Substitutions in a nanobody designed against HPr

The target is the phosphocarrier protein HPr from Bacteroidota: MISKDYVIYSAAGIHARPATALIKLAKTYQSVISLKKGDKTVRLNSMLNILAMATQAGDTLTVLVEGPDETEAAAAIDTFFTEQLKNL

The starting nanobody, numbered sequentially along its chain, is: QVQLQESGGGLVQAGGSLRLSCAASGNTFSIFATGWYRQAPGKERELVASIINDGGTAYADSVKGRFTISRDNAKNTVYLQMNSLKPEDTAVYYCAARPLNVSTSTSRLREDKSYWGQGTQVTVSS

Structure prediction before any mutation:
């Protein structure tokens, strides 16, 4: 399992367009990918899961990647979050 | 703080089936993911199947459709059902449990700490 924390700076959090793109990216990998904020952990496989996180500016999200291709999946997700943090 | 015990290994003919068990004890609430790894002589250890807390599963391509990972939460036990076994499945099989970690670093990818069982031998004869 590979994990990384991301601090969200945007007041809007993760909105629908970036969330849709992130879900599509995650589906290209064999690994199961989860988002964690505080005590909440959800799968990165639906818009409802991302919206249920209720992300705000200053929040820290943990991305969790578990599977046979976790190294490749985690690197791709890291690139996506780094670009989205610039636009968020 | 977590102890893992594998069981269910043995000798089986090609085309046969085995079920491995990984019983967890100790601080089992901290476990987020449990995986089955295998290591054949002279080869690197490889992940064959994983299961996470919500029941999500991942499989290596080499075992898809033949192996099934499952969990019994009441027994704190993870199973690996291995069907249509081949000689190339011969290895020591290890279970590993991965806790949730809270990282203080936002600039790095990191591997989470794992707890390992002692392993169980699976031998598939032709």
């Amino acid at each position: 399992m590979i994990s990384k924390d991301y601090v969200i700076y945007s007041a809007a959090g993760i909105h629908a367009r970036p969330a849709t793109a992130l879900i599509k990216l995650a589906k290209t990998y064999q690994s199961v990918i989860s988002l964690k904020k505080g005590d909440k952990t959800v799968r990165l496989n639906s818009m409802l899961n991302i919206l249920a996180m209720a992300t705000q500016a200053g929040d820290t999200l943990t991305v969790l990647v578990e599977g046979p291709d976790e190294t490749e999946a985690a690197a791709a997700i890291d690139t996506f979050f780094t670009e989205q943090l610039k636009n968020l | 703080q977590v102890q893992l015990q594998e069981s269910g290994g043995g000798l089986v003919q090609a085309g046969g089936s085995l079920r491995l068990s990984c019983a967890a004890s100790g601080n089992t609430f901290s476990i987020f993911a449990t995986g089955w790894y295998r290591q054949a002589p002279g080869k690197e250890r490889e992940l064959v199947a994983s299961i996470i807390n919500d029941g999500g599963t991942a499989y290596a391509d080499s075992v898809k459709g033949r192996f099934t990972i499952s969990r019994d939460n009441a027994k704190n036990t993870v199973y690996l059902q291995m069907n249509s076994l081949k000689p190339e499945d011969t290895a020591v099989y290890y279970c590993a449990a991965r806790p949730l970690n809270v990282s203080t670093s936002t600039s790095r990818l990191r591997e989470d700490k794992s707890y390992w069982g002692q392993g169980t031998q699976v031998t598939v004869s032709s």

All structures and outcomes here are computed predictions, not laboratory measurements.

1. Problem: The starting design is the first reference. Its Phe32, in CDR1, rests against target Met1, Thr41 and Leu64. Is the F32S variant predicted to hold on as well as before? Solution: No, far less well, and it has no reliable pose. Small, polar serine probably leaves bare the largely nonpolar patch that the ring covers.

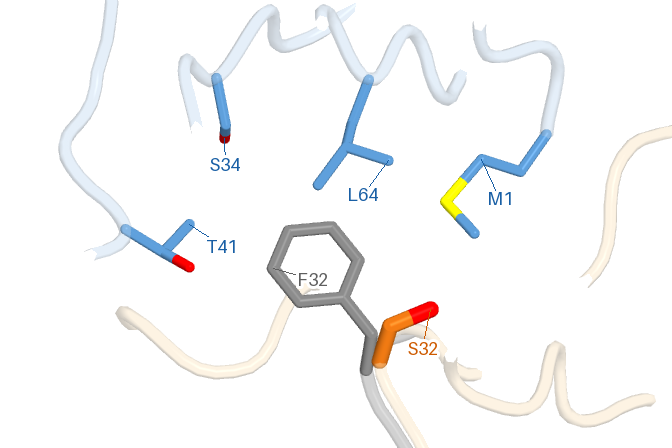
F32S laid onto the reference pose near target Met1, Thr41 and Leu64, with the old side chain gray, the new one orange and target residues blue. Only one of the repeated predictions is pictured each time, with dashes for its possible hydrogen bonds; only those that persist from model to model count as bonds in the text.

2. Problem: Binder Asn101 and Glu111, in CDR3, have no consistent contact with the target. Is N101I+E111R predicted to bind more tightly than the reference? Solution: No, much less tightly, with no dependable placement. Lost contacts cannot explain this, though a change in loop shape might.

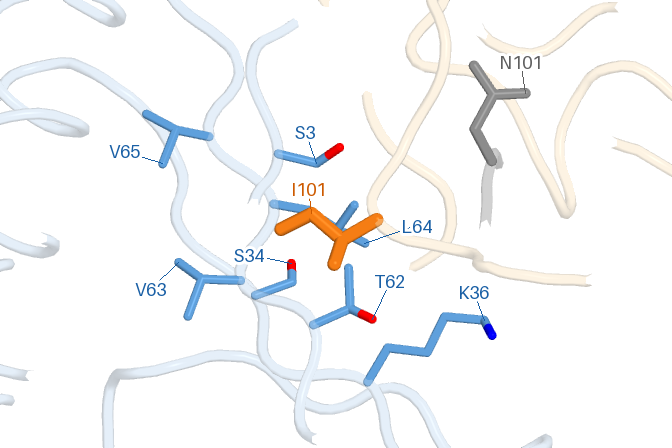
N101I laid onto the reference pose near target Lys36, Thr62 and Leu64.

3. Problem: Besides Phe32 on its patch, the binder has Asp112 of CDR3 lying against target Met1 and hydrogen-bonding to Ser3. True or false: F32L+D112Y changes predicted binding very little. Solution: False; it deteriorates sharply, and the pose becomes uncertain. Losing the ring at 32 may be enough, but the tyrosine could also contribute.

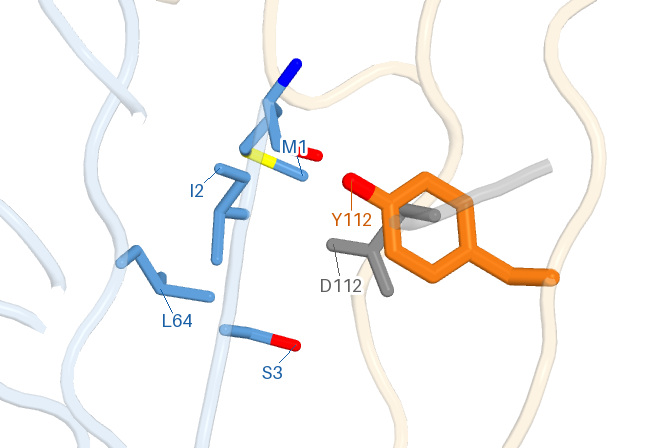
D112Y laid onto the reference pose near target Met1, Ile2 and Ser3.

4. Problem: In CDR3, Val102 grazes target Asp5 and Lys36, while Glu111 has no steady partner. Does V102A+E111R impair predicted binding? Solution: No, it improves it, and this variant becomes the reference. Ala102 makes no lasting contact, but Arg111 lies against target Ile2, forms a salt bridge with Glu70 and hydrogen-bonds to Thr71. Binder Ser105 also gains a backbone-to-backbone hydrogen bond with target Asp5. A positive charge near Glu70 plausibly helps, although neither substitution is tested alone. The result casts suspicion on N101I in step 2.

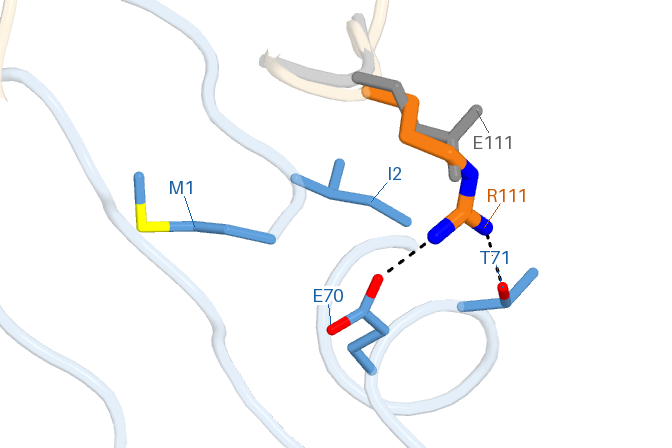
E111R with target Ile2, Glu70 and Thr71.

5. Problem: Ile52 in CDR2 sits against target Val32 and Glu66, and Thr106 in CDR3 against target Asp5. Is I52L+T106Y expected to hold on as well as the new reference? Solution: No, less well. Leu52 keeps the same partners, whereas Tyr106 only skims target Lys4 and Asp5. The ring may fit poorly where threonine sits snugly, but leucine's different shape could matter too.

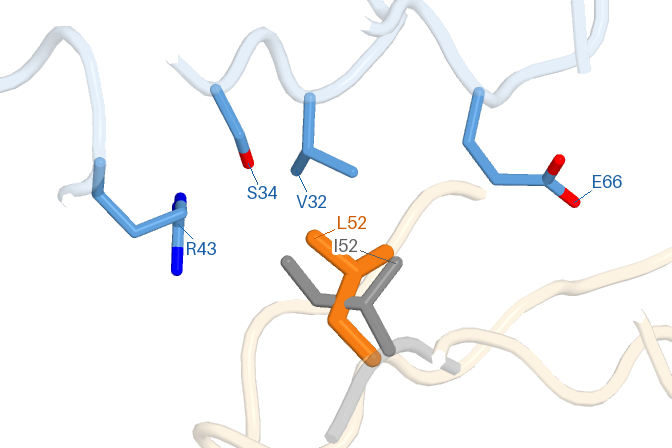
I52L with target Val32, Arg43 and Glu66.

6. Problem: In the reference CDR3, Ser103 has no stable contact, and Leu109 nestles among target Ile2, Lys4, Ala74 and Asp78. Is S103V+L109T modelled as binding more tightly? Solution: No, less tightly, and the pose shifts. Val103 now meets target Glu72 and makes a backbone hydrogen bond to Tyr29. Thr109 loses its hold, and binder Ser105 and Thr106 let go of target Asp5. Threonine may be too short and polar to anchor the loop, though the valine's share is unknown.

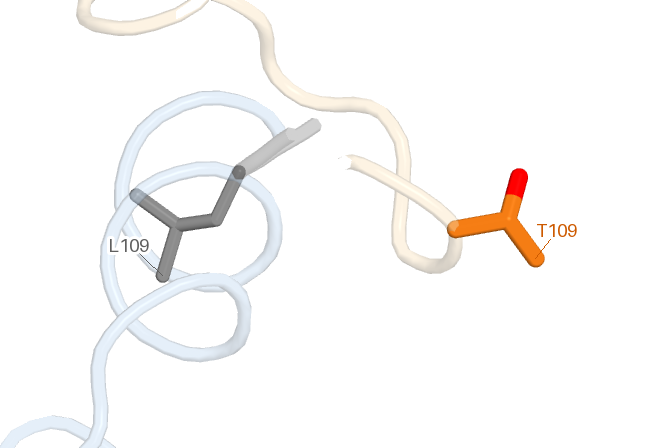
L109T, with the old binder laid onto the new pose and no target residue close enough to draw.

7. Problem: Ser105 in CDR3 pairs its backbone with that of target Asp5. True or false: S105V makes little difference to predicted binding. Solution: False; binding weakens. Val105 only brushes Asp5, and binder Thr106 loses its contact there. New hydrogen bonds, from binder Ser107 to target Lys4 and binder Arg110 to target Ser3, do not compensate. Branched valine probably disturbs the loop shape needed for the backbone pairing.

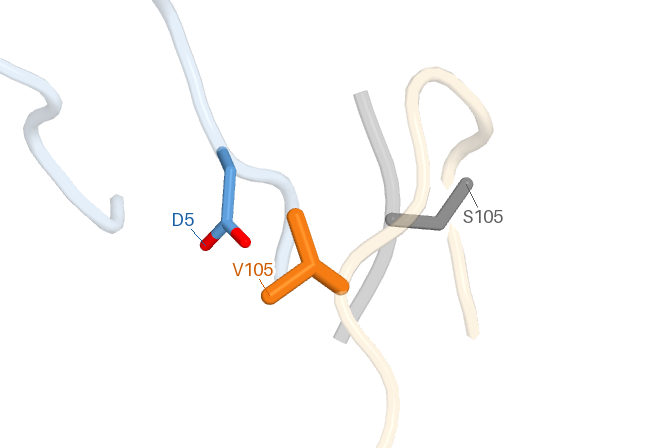
S105V beside target Asp5.

8. Problem: Ala33 in CDR1 touches target Glu66, and Arg110 in CDR3 shares a backbone hydrogen bond with target Ser3. Does A33W+R110I impair predicted binding? Solution: Yes, severely, and no trustworthy pose emerges. Tryptophan likely crowds the space around Glu66, although the isoleucine cannot be cleared.

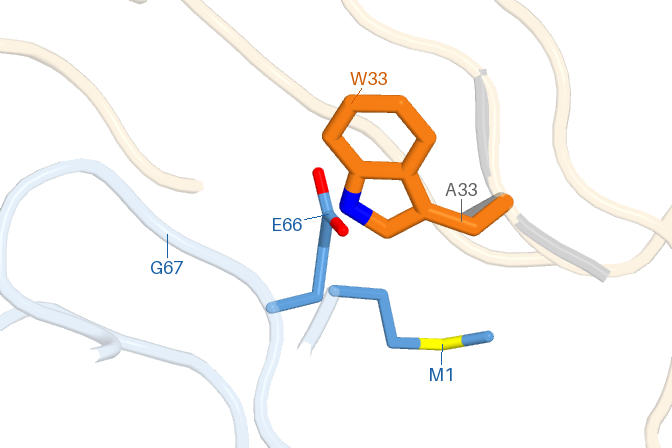
A33W laid onto the reference pose near target Met1, Glu66 and Gly67.

9. Problem: Binder Leu109 contacts target Ile2, Lys4, Ala74 and Asp78, and binder Arg111 engages target Ile2, Glu70 and Thr71. Is L109P+R111E predicted to keep as firm a hold? Solution: No, its hold is weaker. Pro109 keeps its other partners but loses Ile2, while Glu111 merely grazes target Met1 and Ile2. The links from binder Ser105 and Thr106 to target Asp5 also vanish. Charge reversal removes the salt bridge and proline restricts the backbone, so either could be responsible.

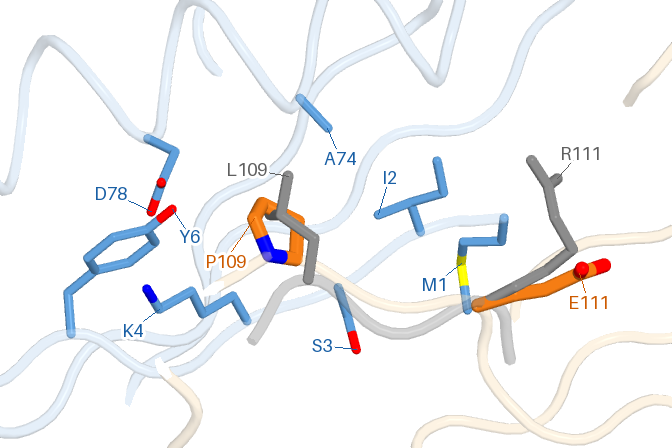
L109P+R111E with target Met1, Ile2, Lys4, Ala74 and Asp78.

10. Problem: In CDR3, Arg98 leans on target Met1 and forms a salt bridge with Glu66, while Thr106 touches target Asp5. Is R98H+T106G expected to bind more tightly than the reference? Solution: No, far less tightly, with no settled pose. Histidine is shorter and mostly uncharged, so it probably cannot sustain the bridge, and glycine may loosen the loop as well.

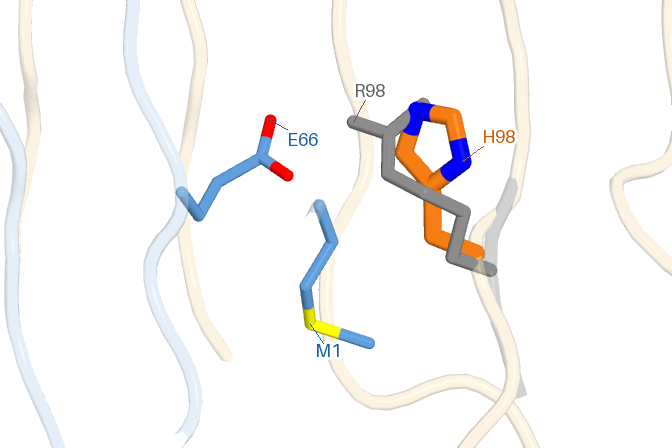
R98H laid onto the reference pose near target Met1 and Glu66.

11. Problem: Asp54 in CDR2 forms a salt bridge with target Arg43, and binder Thr106 rests on target Asp5. True or false: D54Y+T106V leaves predicted binding nearly unchanged. Solution: False; it falls steeply, and the binder cannot be placed reliably. Removing the charge opposite Arg43 is the likelier cause, since valine keeps threonine's shape, but the two are not separated.

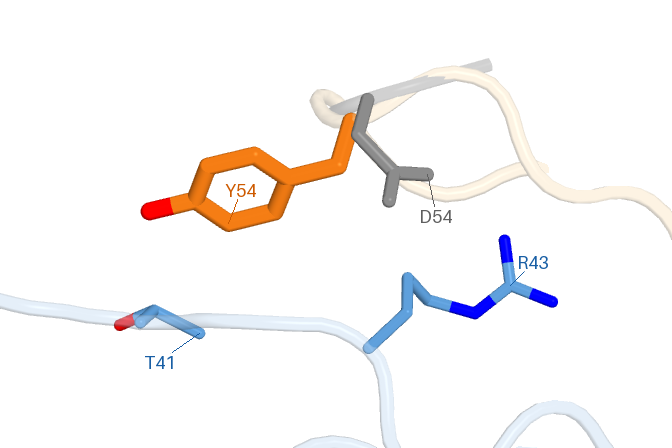
D54Y laid onto the reference pose near target Thr41 and Arg43.

12. Problem: Binder Leu109 lies between target Ile2 and Lys4 on a strand and Ala74 and Asp78 on a helix. Does L109Y impair predicted binding? Solution: Yes. Tyr109 keeps these neighbors and even hydrogen-bonds to the backbone of target Ala74 and Ala75. However, binder Ser105 and Thr106 lose target Asp5, and binder Asp112 loses its backbone bond to target Met1. The larger ring seems to gain local contacts by displacing the rest of the loop.

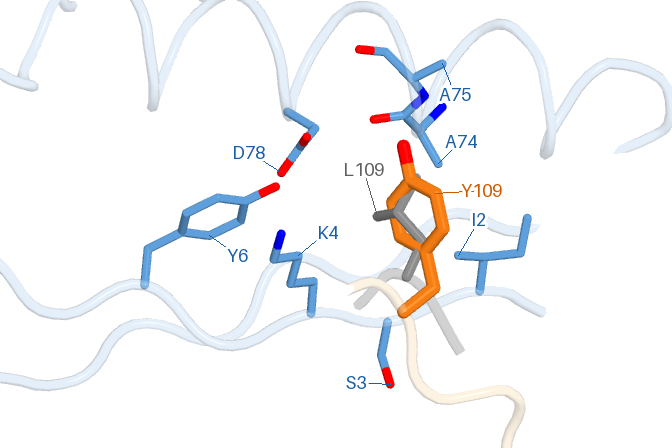
L109Y with target Ile2, Lys4, Ala74, Ala75 and Asp78.

13. Problem: Binder Phe32 covers target Met1, Thr41 and Leu64, while binder Ser103 has no regular partner. Is F32I+S103F predicted to hold on as well as before? Solution: No, much less well, and its pose is unresolved. Together with steps 1 and 3, this suggests that position 32 needs the broad ring, though only the serine is tested alone.

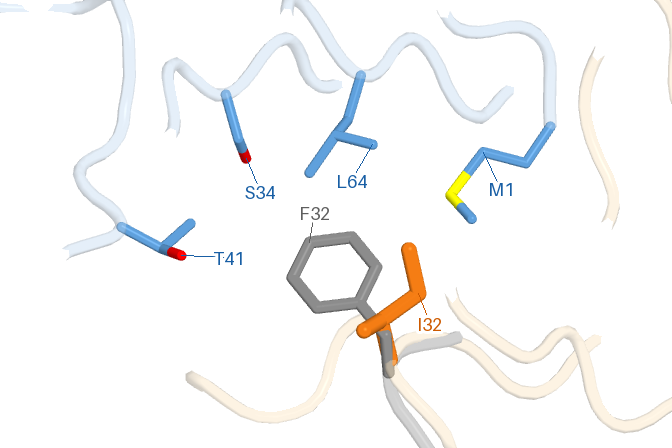
F32I laid onto the reference pose near target Met1, Thr41 and Leu64.

14. Problem: Tyr59 in CDR2 lightly touches target Gln30 and Pro68, and Leu100 in CDR3 lies on target Lys36 and Leu64. Is Y59Q+L100G modelled as binding more tightly? Solution: No, about as tightly, and the reference stays. Gln59 keeps the same light touch, and Gly100 trades side-chain packing for a backbone hydrogen bond to Lys36. Neither original side chain appears essential.

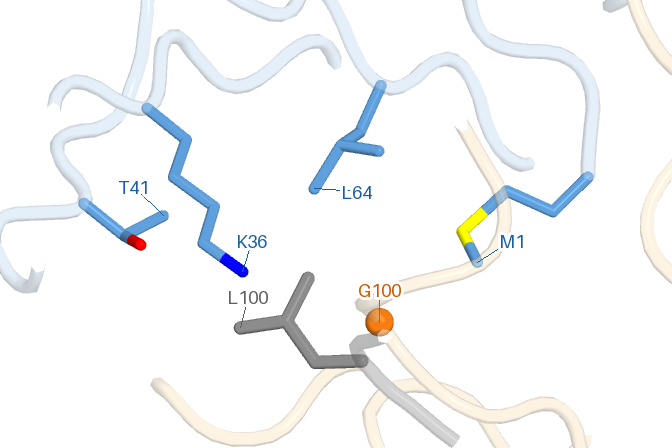
L100G with target Lys36, Thr41 and Leu64.

15. Problem: Binder Ile52 presses on target Val32 and Glu66, and Thr104 in CDR3 skims target Ser3 and Asp5. True or false: I52R+T104N hardly alters predicted binding. Solution: False; it deteriorates greatly, leaving no credible pose. A long, charged arginine probably suits Val32 poorly and may be repelled by target Arg43, though the asparagine could play a part.

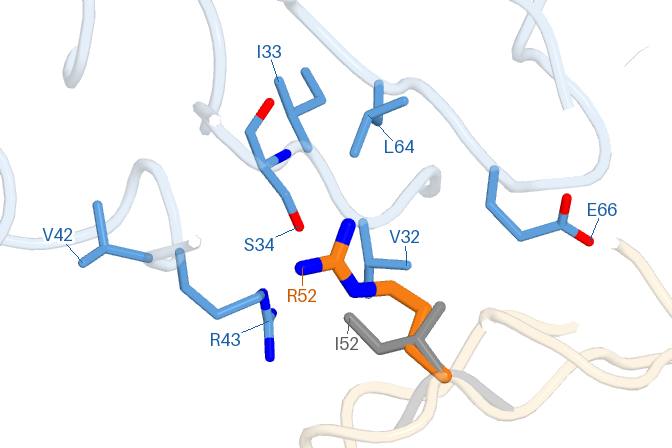
I52R laid onto the reference pose near target Val32, Arg43 and Glu66.

16. Problem: Binder Leu100 contacts target Lys36 and Leu64. Does L100F impair predicted binding? Solution: No, binding is left about the same, and the reference is retained. Phe100 rests on Lys36 but no longer on Leu64. As with glycine in step 14, this suggests that the side chain here contributes little.

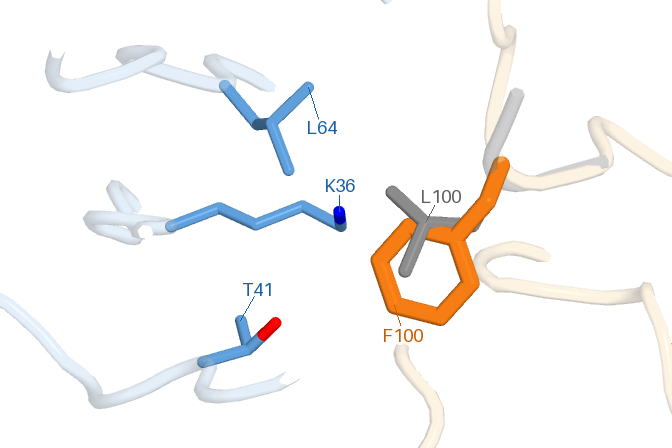
L100F with target Lys36, Thr41 and Leu64.

17. Problem: In CDR3, Ser107 brushes target Lys4, and Arg110 pairs its backbone with target Ser3. Is S107T+R110W expected to hold on as well as the reference? Solution: No, less well. Thr107 has no steady contact, and Trp110 lies across target Ile2, Ser3 and Lys4 without the backbone bond. Binder Ser105 and Thr106 lose target Asp5, and binder Leu109 loses target Asp78. The added packing apparently cannot make up for a loop pulled out of alignment.

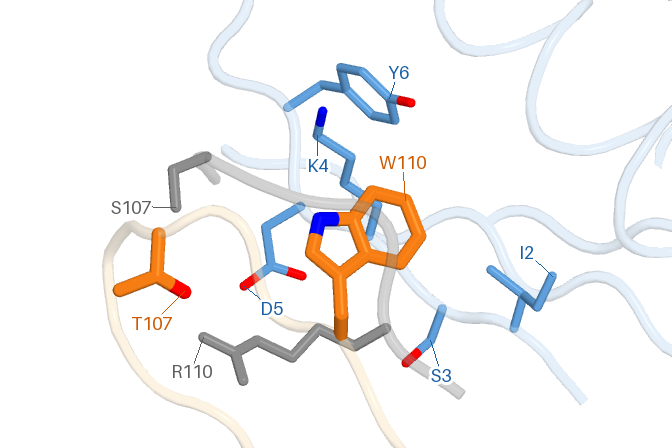
S107T+R110W along target Ile2 to Tyr6.

18. Problem: Binder Asp112 lies against target Met1, pairs with its backbone and hydrogen-bonds to target Ser3. Is D112I predicted to bind more tightly than the reference? Solution: Yes, more tightly, and it becomes the reference. Ile112 keeps the backbone bond and nestles against both Met1 and Ser3, although binder Leu109 loses target Asp78. A nonpolar side chain beside methionine probably gains more than the lost hydrogen bond costs. The tyrosine of step 3 comes paired with F32L, so it says little about this site.

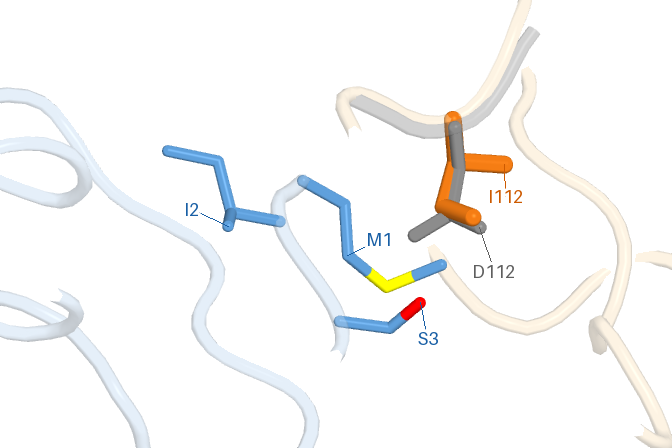
D112I with target Met1, Ile2 and Ser3.

The best design overall carries V102A+E111R+D112I. It has a confidently modelled interface and is predicted to bind far better than the start: QVQLQESGGGLVQAGGSLRLSCAASGNTFSIFATGWYRQAPGKERELVASIINDGGTAYADSVKGRFTISRDNAKNTVYLQMNSLKPEDTAVYYCAARPLNASTSTSRLRRIKSYWGQGTQVTVSS

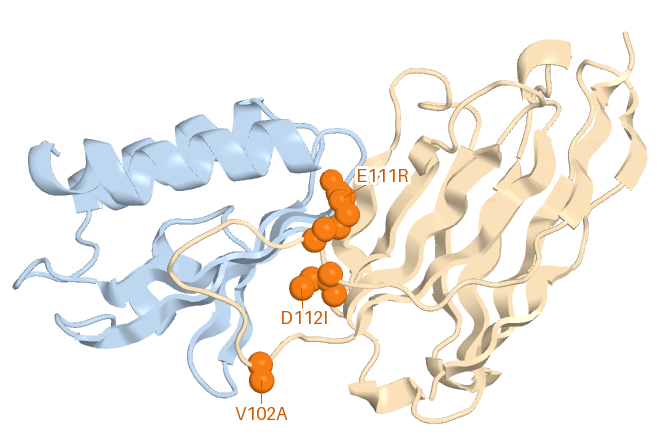
The final complex, with the target pale blue, the binder pale orange and the side chains that differ from the start as orange spheres.

The predictions favor a CDR3 that runs along the target's N-terminal strand, with backbone bonds from binder Ser105, Arg110 and Ile112 to target Asp5, Ser3 and Met1. They favor a small serine at 105, a leucine at 109 between strand and helix, a positive side chain at 111 near target Glu70, and a nonpolar one at 112 beside target Met1.

Elsewhere, they favor binder Phe32 over target Met1, Thr41 and Leu64. Evidence from paired substitutions also supports keeping binder Arg98 opposite target Glu66, Asp54 opposite target Arg43, a compact nonpolar residue at 52 and a small one at 33. Binder position 100, and probably 59, tolerates change. The changes to avoid are losing the ring at 32, removing the paired charges, and adding bulk or branching that pulls CDR3 away from target Asp5, even when new contacts form.